Client: My target is an IS116/IS110/IS902 family transposase from Actinomycetota, possibly just one domain of it. The site consists of helices and adjoining loops, and I have an 87-residue minibinder as a starting design.

Target sequence: MAESSTTLTELHGIGDLLAAKILTRTAGVGRFRSEAAFASYCGVAPLEVSSGDVKRHRLSRAGDRQLNSALHVMAITQIRHPTPGQAYYQRKRAEGKGHKEALRCLKRRLADVVYRTMLRDRDPSLIAPA

Starting binder: MSKKEFKERQYRWYKKAKKIFEKNKGLSLEDTVELILKLANKGNEDNWFIAMYLLLLFQQAKSEQGASEEEQDKFEELMEYLVEIKV

Predicted structure:
């Protein structure tokens, strides 16, 4: 019963299936130097989202398409329900971003949340909740 | 939907997706895409999420079989399309 190795399932949109997939595809959060490194691995790095036309980065063989897809499912679950992700998404749309760009912004934010959650699970004294 | 409610529904969605996957895991990429779309287009949230989890299962399986970059791009394209289906 004491499955205290992860609190990912406490995040909106992540059940046991997605939590397991995220942990497996991450293969240890410690291998990433920063939130930005993790976001790049997930294919949601901010480099091409600064203005109107968004250019997608192709995931290299170093990135992980399955992790990107897991974040996609998490993001969509959040925007379809009254969650913090829905509020964030709606704010991005009000700023003039299209659906796809707003969704990508949300996926990046969720990648950061997921990264911090995994770090906190490994060592609770390292990172306070955002 | 509450976090507890989502976890319970996610389990049921995943079980159904896994049954469908096991019966169909030999399909070509084209037939796999058609299967997922047929399910998602049934017009309710449960079938839409079952289709999403089925996509994740096939994506994983095809990747383990050495899917080309083009095949992997198709799963990303399918995911983006499914987001636009109304439920």
């Amino acid at each position: 019963m004491a499955e205290s190795s992860t609190t990912l399932t406490e995040l909106h949109g992540i059940g046991d299936l997605l939590a397991a997939k995220i942990l497996t595809r991450t293969a240890g959060v410690g291998r990433f130097r920063s939130e930005a490194a993790f976001a790049s691995y997930c294919g949601v790095a901010p480099l091409e989202v600064s203005s109107g036309d968004v250019k997608r980065h192709r995931l290299s063989r170093a990135g992980d398409r399955q992790l990107n897809s897991a974040l996609h499912v998490m993001a969509i679950t959040q925007i379809r329900h009254p969650t913090p992700g829905q509020a964030y998404y709606q704010r991005k749309r009000a700023e003039g971003k299209g659906h796809k760009e707003a969704l990508r912004c949300l996926k990046r934010r969720l990648a950061d949340v997921v990264y911090r959650t995994m770090l906190r699970d490994r060592d609770p004294s390292l990172i306070a909740p955002a | 939907m509450s976090k507890k409610e989502f976890k319970e529904r996610q389990y049921r969605w995943y079980k159904k997706a896994k049954k469908i996957f096991e019966k169909n895991k030999g399909l070509s990429l084209e037939d796999t895409v058609e299967l997922i779309l047929k399910l998602a287009n049934k017009g309710n949230e449960d079938n839409w999420f079952i289709a999403m989890y089925l996509l994740l299962l096939f994506q994983q399986a095809k990747s383990e079989q050495g899917a080309s970059e083009e095949e992997q791009d198709k799963f990303e394209e399918l995911m983006e399309y499914l987001v636009e289906i109304k439920v």

How do they meet?

Consultant: Binder helices 1, 3 and 4 cover a largely nonpolar surface that includes target Leu17, Val73, Ile76 and Thr77. Target Lys21, Arg65 and Arg80 add positive charge to the site. All structures and binding changes here are computational predictions, not observations.

Client: What happens with p.Phe6Tyr and p.Met79Tyr together?

Consultant: This mutant ranks far worse than the start. In binder helix 1, Phe6 lies against target Gly13, Ile14 and Thr77, whereas Tyr6 shifts to His12 and His81. In helix 4, Met79 reaches target Ser69, His72 and Val73, but Tyr79 keeps only Ser69. The binder's Ile85 backbone also loses its hydrogen bond to target Arg80. Rigid rings with polar tips may fit these spots poorly, though neither swap can be blamed alone.

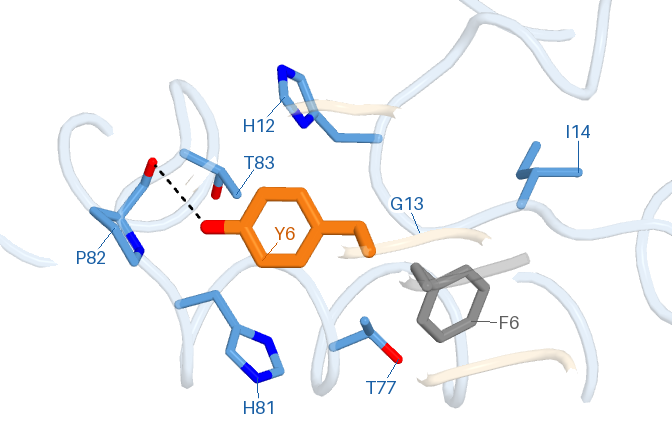
The p.Phe6Tyr swap, with the old side chain gray, the new one orange, and target residues including His12, Gly13, Thr77 and His81 blue. Dashes in these pictures mark polar contacts in a single prediction; a bond that most other predictions lack is treated as absent in the text.

Client: What about p.Glu69Asp?

Consultant: Predicted affinity is about the same, so the starting design stays. Either acid at this helix 4 position forms a salt bridge with target Arg65, suggesting that a shorter reach is tolerated when the charge remains.

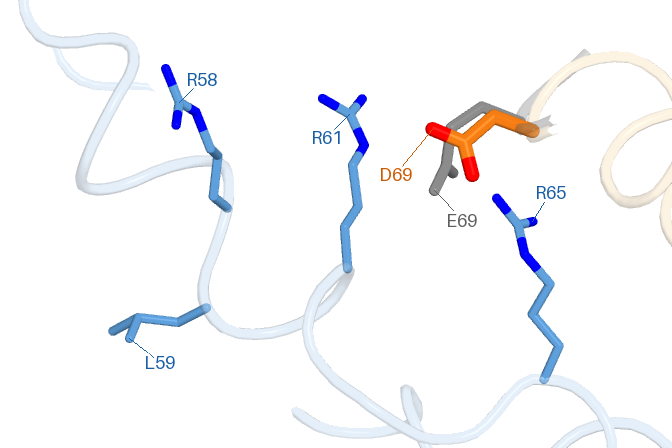
The p.Glu69Asp swap beside target Leu59, Arg61 and Arg65.

Client: And p.Met1Phe with p.Met79Tyr?

Consultant: The pair is predicted to diminish binding greatly and is dropped. At the binder's N-terminus, Phe1 touches target His81 just as Met1 does. Tyr79 keeps target Ser69 and His72 but again loses Val73. Both Tyr79 mutants fare badly, so I suspect flexible methionine follows this surface better, although neither isolates that swap.

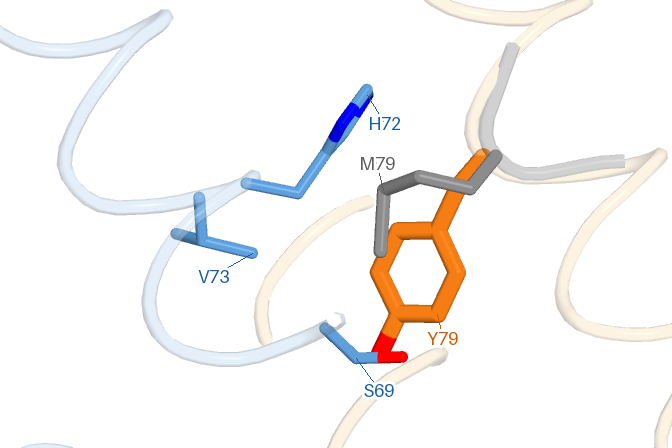
The p.Met79Tyr swap with target Ser69, His72 and Val73.

Client: How does p.Leu57Phe fare?

Consultant: It ranks about level with the start and is not kept. Leu57 in binder helix 3 has no consistent target contact, while the larger phenylalanine reaches target Leu17. Other contacts shift both ways, with binder Phe6 leaving target Gly13 and Ile14 for His81, so gains and losses may cancel.

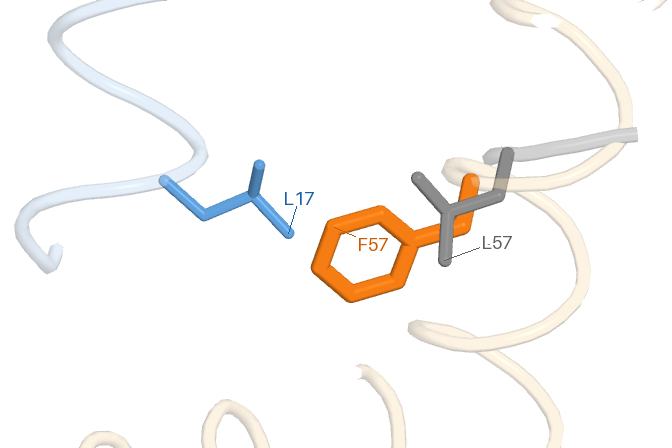
The p.Leu57Phe swap next to target Leu17.

Client: What does p.Lys62Phe do?

Consultant: It is predicted to boost binding, making this the best design so far. Neither side chain at this helix 3 position contacts the target steadily. Binder Phe49 gains contact with target His81, but that also happens in mutants that rank no better. The contacts do not explain the gain.

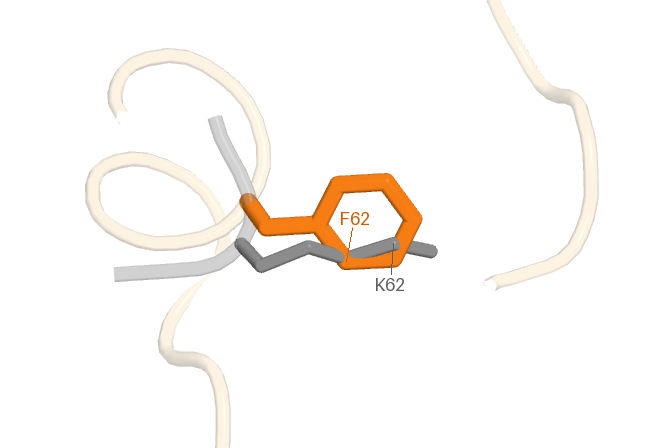
The p.Lys62Phe swap, with no target residue close enough to be drawn.

Client: With Phe62 carried forward, what about p.Val87Asn?

Consultant: Predicted affinity hardly moves, so valine stays. At the binder's C-terminus, Val87 only grazes target Arg80, whereas the amide of Asn87 hydrogen-bonds to target His99. Binder Glu84 gains a salt bridge to target Lys100, while binder Val83 loses contact with His99. The new polar contacts may do little more than replace interactions with water.

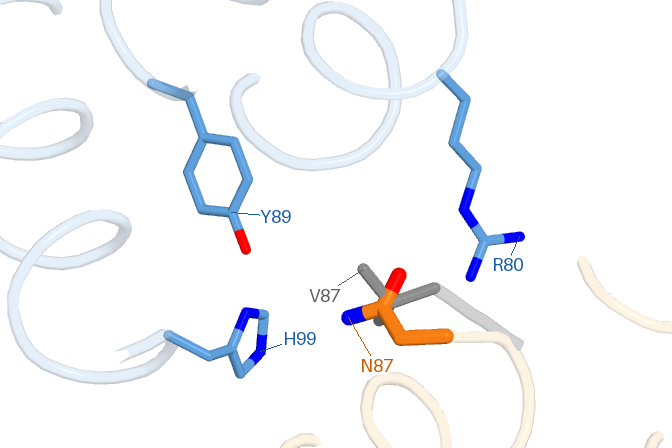
The p.Val87Asn swap with target Arg80, Tyr89 and His99.

Client: And p.Gln10Ile?

Consultant: This mutant ranks better and becomes the best design so far. In binder helix 1, Gln10 rests against target Gly15, while Ile10 sits against Gly13. Glycine leaves the loop backbone accessible, and a compact nonpolar side chain may cover it without the cost of burying an amide. Binder Leu56 and Leu57 also gain contact with target Leu17, which may contribute, although binder Met1 and Lys7 lose some packing.

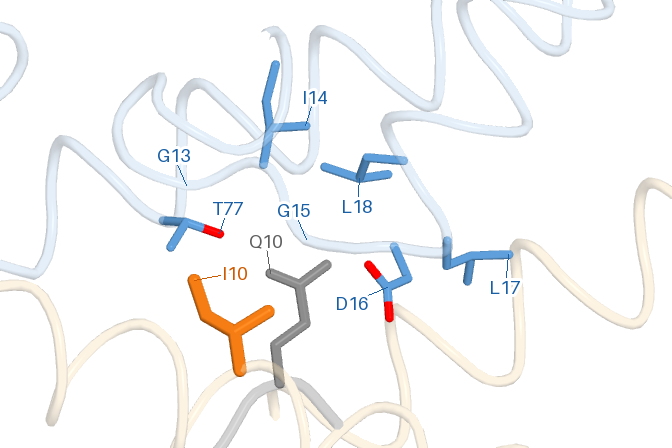
The p.Gln10Ile swap among target Gly13, Gly15, Leu17 and Thr77.

Client: Now that Ile10 is in place, how does p.Glu69Asp do?

Consultant: Predicted binding is again essentially unchanged, and Glu69 stays. Aspartate preserves the salt bridge to target Arg65. Binder Gln72 loses its hydrogen bond to that arginine, with no evident cost.

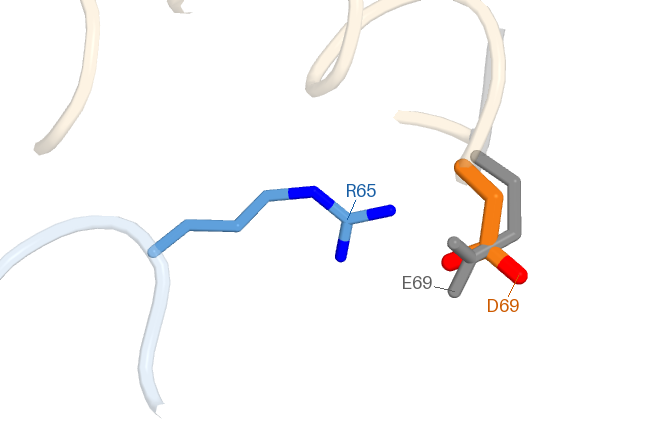
The p.Glu69Asp swap beside target Arg65.

Client: What about combining p.Glu45Asp and p.Leu57Phe?

Consultant: Predicted affinity is far lower, so neither helix 3 swap is kept. Asp45 retains the salt bridge that Glu45 makes with target Arg80, and Phe57 touches target Leu17 as Leu57 now does. However, binder Leu56 loses Leu17, and binder Gln72 loses its hydrogen bond to target Arg65. The shorter acid might strain its bridge, or the ring might crowd its neighbours. Phe57 alone is neutral in the starting design, but the surroundings now differ, so the cause remains open.

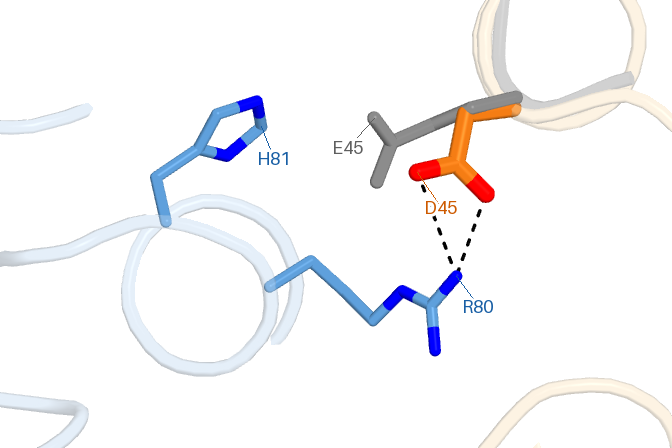
The p.Glu45Asp swap with target Arg80 and His81.

Client: How does p.Val87Asn behave in the best design so far?

Consultant: Here it ranks far worse and is discarded. Binder Val87 now lies against target His99, while Asn87 finds no lasting partner. Binder Phe49 also loses target Ile76. Lost packing may explain why a swap that is neutral before Ile10 arrives is costly afterwards: an outcome need not transfer between designs.

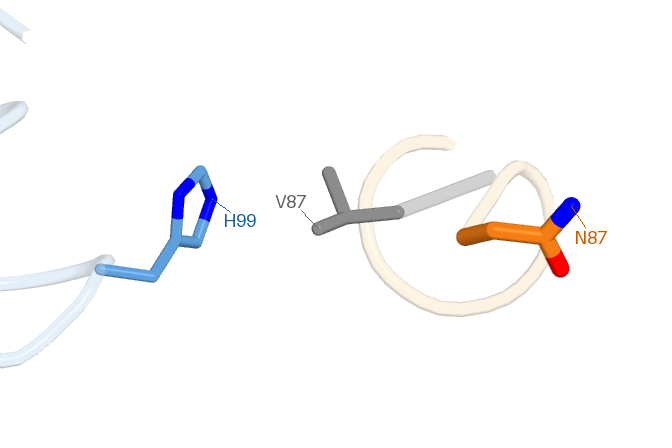
The p.Val87Asn swap near target His99.

Client: What comes of p.Glu84Gln plus p.Lys86Phe?

Consultant: The mutant ranks about the same and is not adopted. At the end of binder helix 4, Gln84 gives up the salt bridge from Glu84 to target Lys100. In the tail, Phe86 keeps contact with target Arg80 while removing lysine's nearby positive charge. Relief of that repulsion may offset the lost bridge, as well as the lost contact between binder Trp48 and Arg80.

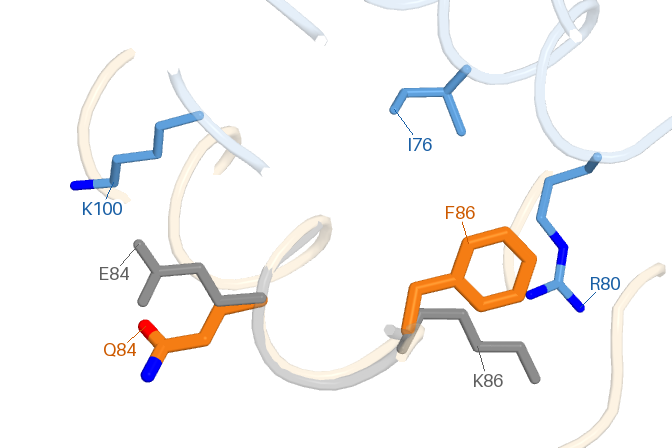
The p.Lys86Phe and p.Glu84Gln swaps with target Ile76, Arg80 and Lys100.

Client: And p.Asp73Glu?

Consultant: No real change in affinity is predicted, so Asp73 remains. This helix 4 aspartate forms a salt bridge with target Arg65, which the longer glutamate only brushes. Binder Glu69 and Glu76 also pair with that arginine, perhaps making this bridge dispensable.

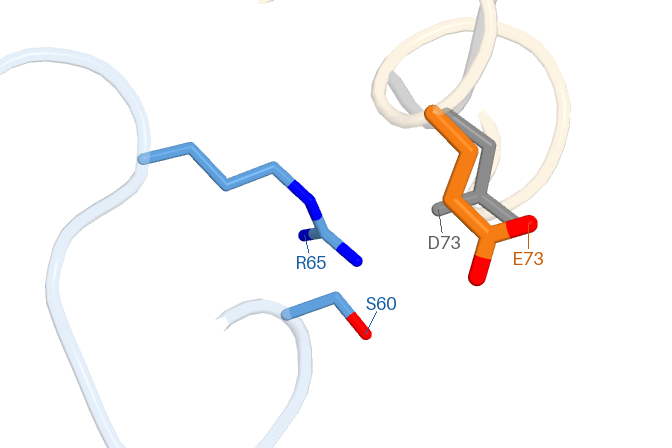
The p.Asp73Glu swap near target Ser60 and Arg65.

Client: What happens with p.Phe6Leu and p.Val83Gly?

Consultant: Predicted affinity is higher, and both swaps enter the best design so far. Binder Leu6 keeps the contacts that Phe6 now makes with target Thr77 and His81, so a ring seems unnecessary. In helix 4, Gly83 gives up most of valine's contact with target His72 and Ile76, while binder Met1 regains target His81. Smaller residues might let the binder settle more comfortably, but the contacts offer no clear explanation, and neither swap earns the credit alone.

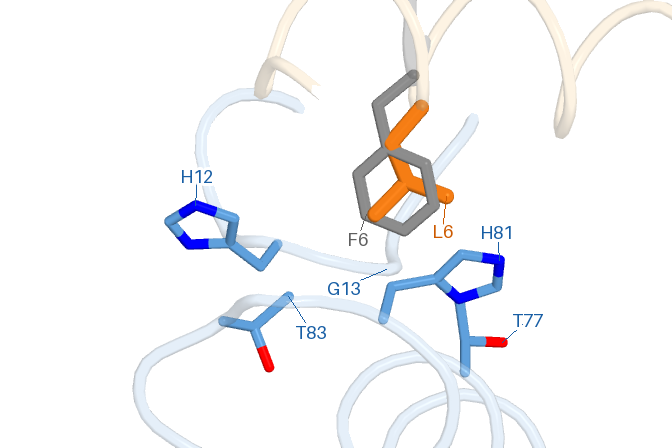
The p.Phe6Leu swap among target His12, Gly13, Thr77 and His81.

Client: How about p.Met1His together with p.Leu56Ala?

Consultant: They are predicted to diminish binding sharply and are dropped. Binder Met1 lies against target His81 and Pro82, whereas His1 has no stable contact. Leu56 in helix 3 spans target Leu17, Lys21, Ser69 and Val73, while alanine scarcely reaches Lys21. Binder Glu69 also loses its bridge to target Arg65, though binder Arg9 and Trp13 pick up His81. A gap in the middle of the interface is a plausible cause, but the swaps' effects cannot be separated.

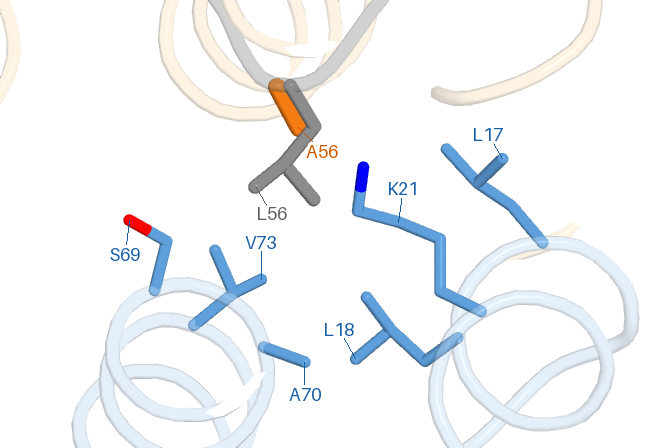
The p.Leu56Ala swap with target Leu17, Lys21, Ser69 and Val73.

Client: What does p.Lys16Glu do?

Consultant: It leaves predicted binding much as it is, and Lys16 stays. Neither residue at this helix 1 position engages the target consistently, which probably explains why reversing the charge matters so little.

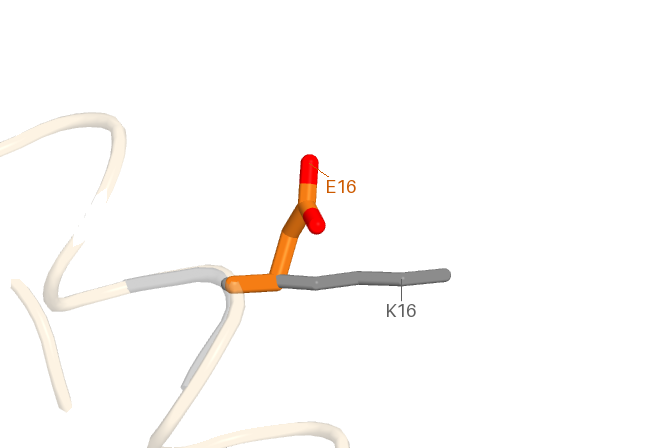
The p.Lys16Glu swap, with no target residue near enough to be shown.

Client: And p.Glu84Thr?

Consultant: This mutant ranks about equal and is not kept. Binder Glu84 now only skims target His99 and Lys100, so threonine's lack of contact probably sacrifices little. Elsewhere, binder Glu45 trades its salt bridge with target Arg80 for a hydrogen bond to His81, and binder Lys7 and Met52 lose contacts, without an evident net cost.

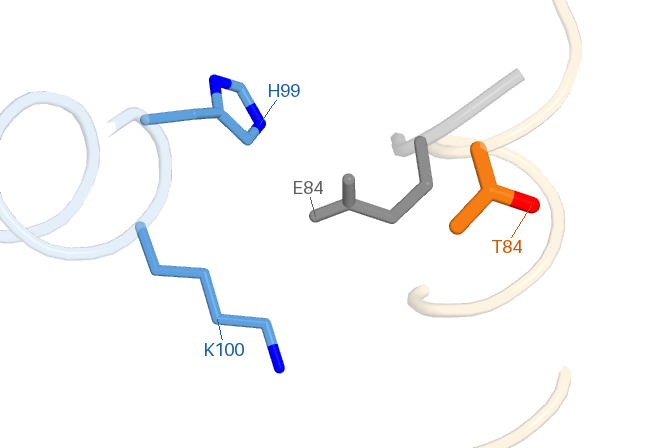
The p.Glu84Thr swap beside target His99 and Lys100.

Client: Which design is best overall?

Consultant: The one carrying p.Phe6Leu, p.Gln10Ile, p.Lys62Phe and p.Val83Gly. It ranks far better than the start, and its interface is predicted with confidence.

Final sequence: MSKKELKERIYRWYKKAKKIFEKNKGLSLEDTVELILKLANKGNEDNWFIAMYLLLLFQQAFSEQGASEEEQDKFEELMEYLGEIKV

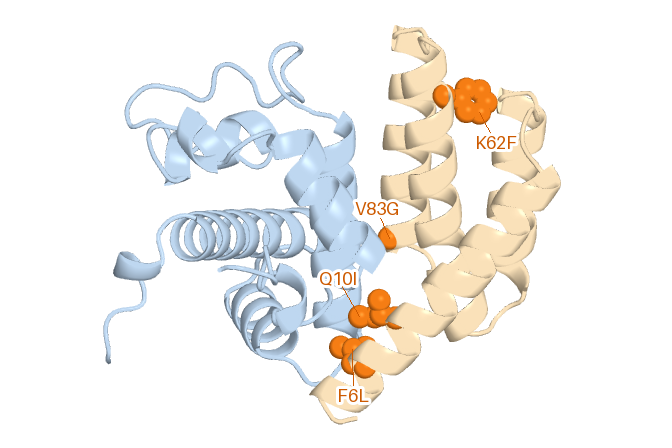
The whole final complex, with the target pale blue, the binder pale orange, and side chains that differ from the start as orange spheres.

Client: So what does this target want from a binder?

Consultant: The predictions favor a nonpolar centre. Binder Met52, Tyr53, Leu56, Leu57 and Met79 cover the surface around target Leu17 and Val73, while aromatic Trp48 and Phe49 cover target Ile76 and Arg80. In helix 1, they favor isoleucine over glutamine at position 10, against target Gly13 and Thr77, and leucine suffices at position 6. Phe62 helps for unclear reasons, and Gly83 is supported only alongside Leu6.

Around that centre, the favored design uses polar partners. Binder Glu69, Asp73 and Glu76 pair with target Arg65, and binder Glu45 with target Arg80. Binder Gln59, Gln60 and Ser63 hydrogen-bond to target Ser69, Lys21 and Gln66, respectively. Either acid is tolerated at position 69 or 73.

The predictions argue against Asn87 once Ile10 is present. They also caution against Tyr79, Ala56 with His1, and Asp45 with Phe57, although that evidence comes from paired swaps. Overall, they favor keeping the centre filled with well-fitting nonpolar side chains and keeping acids beside the target's arginines.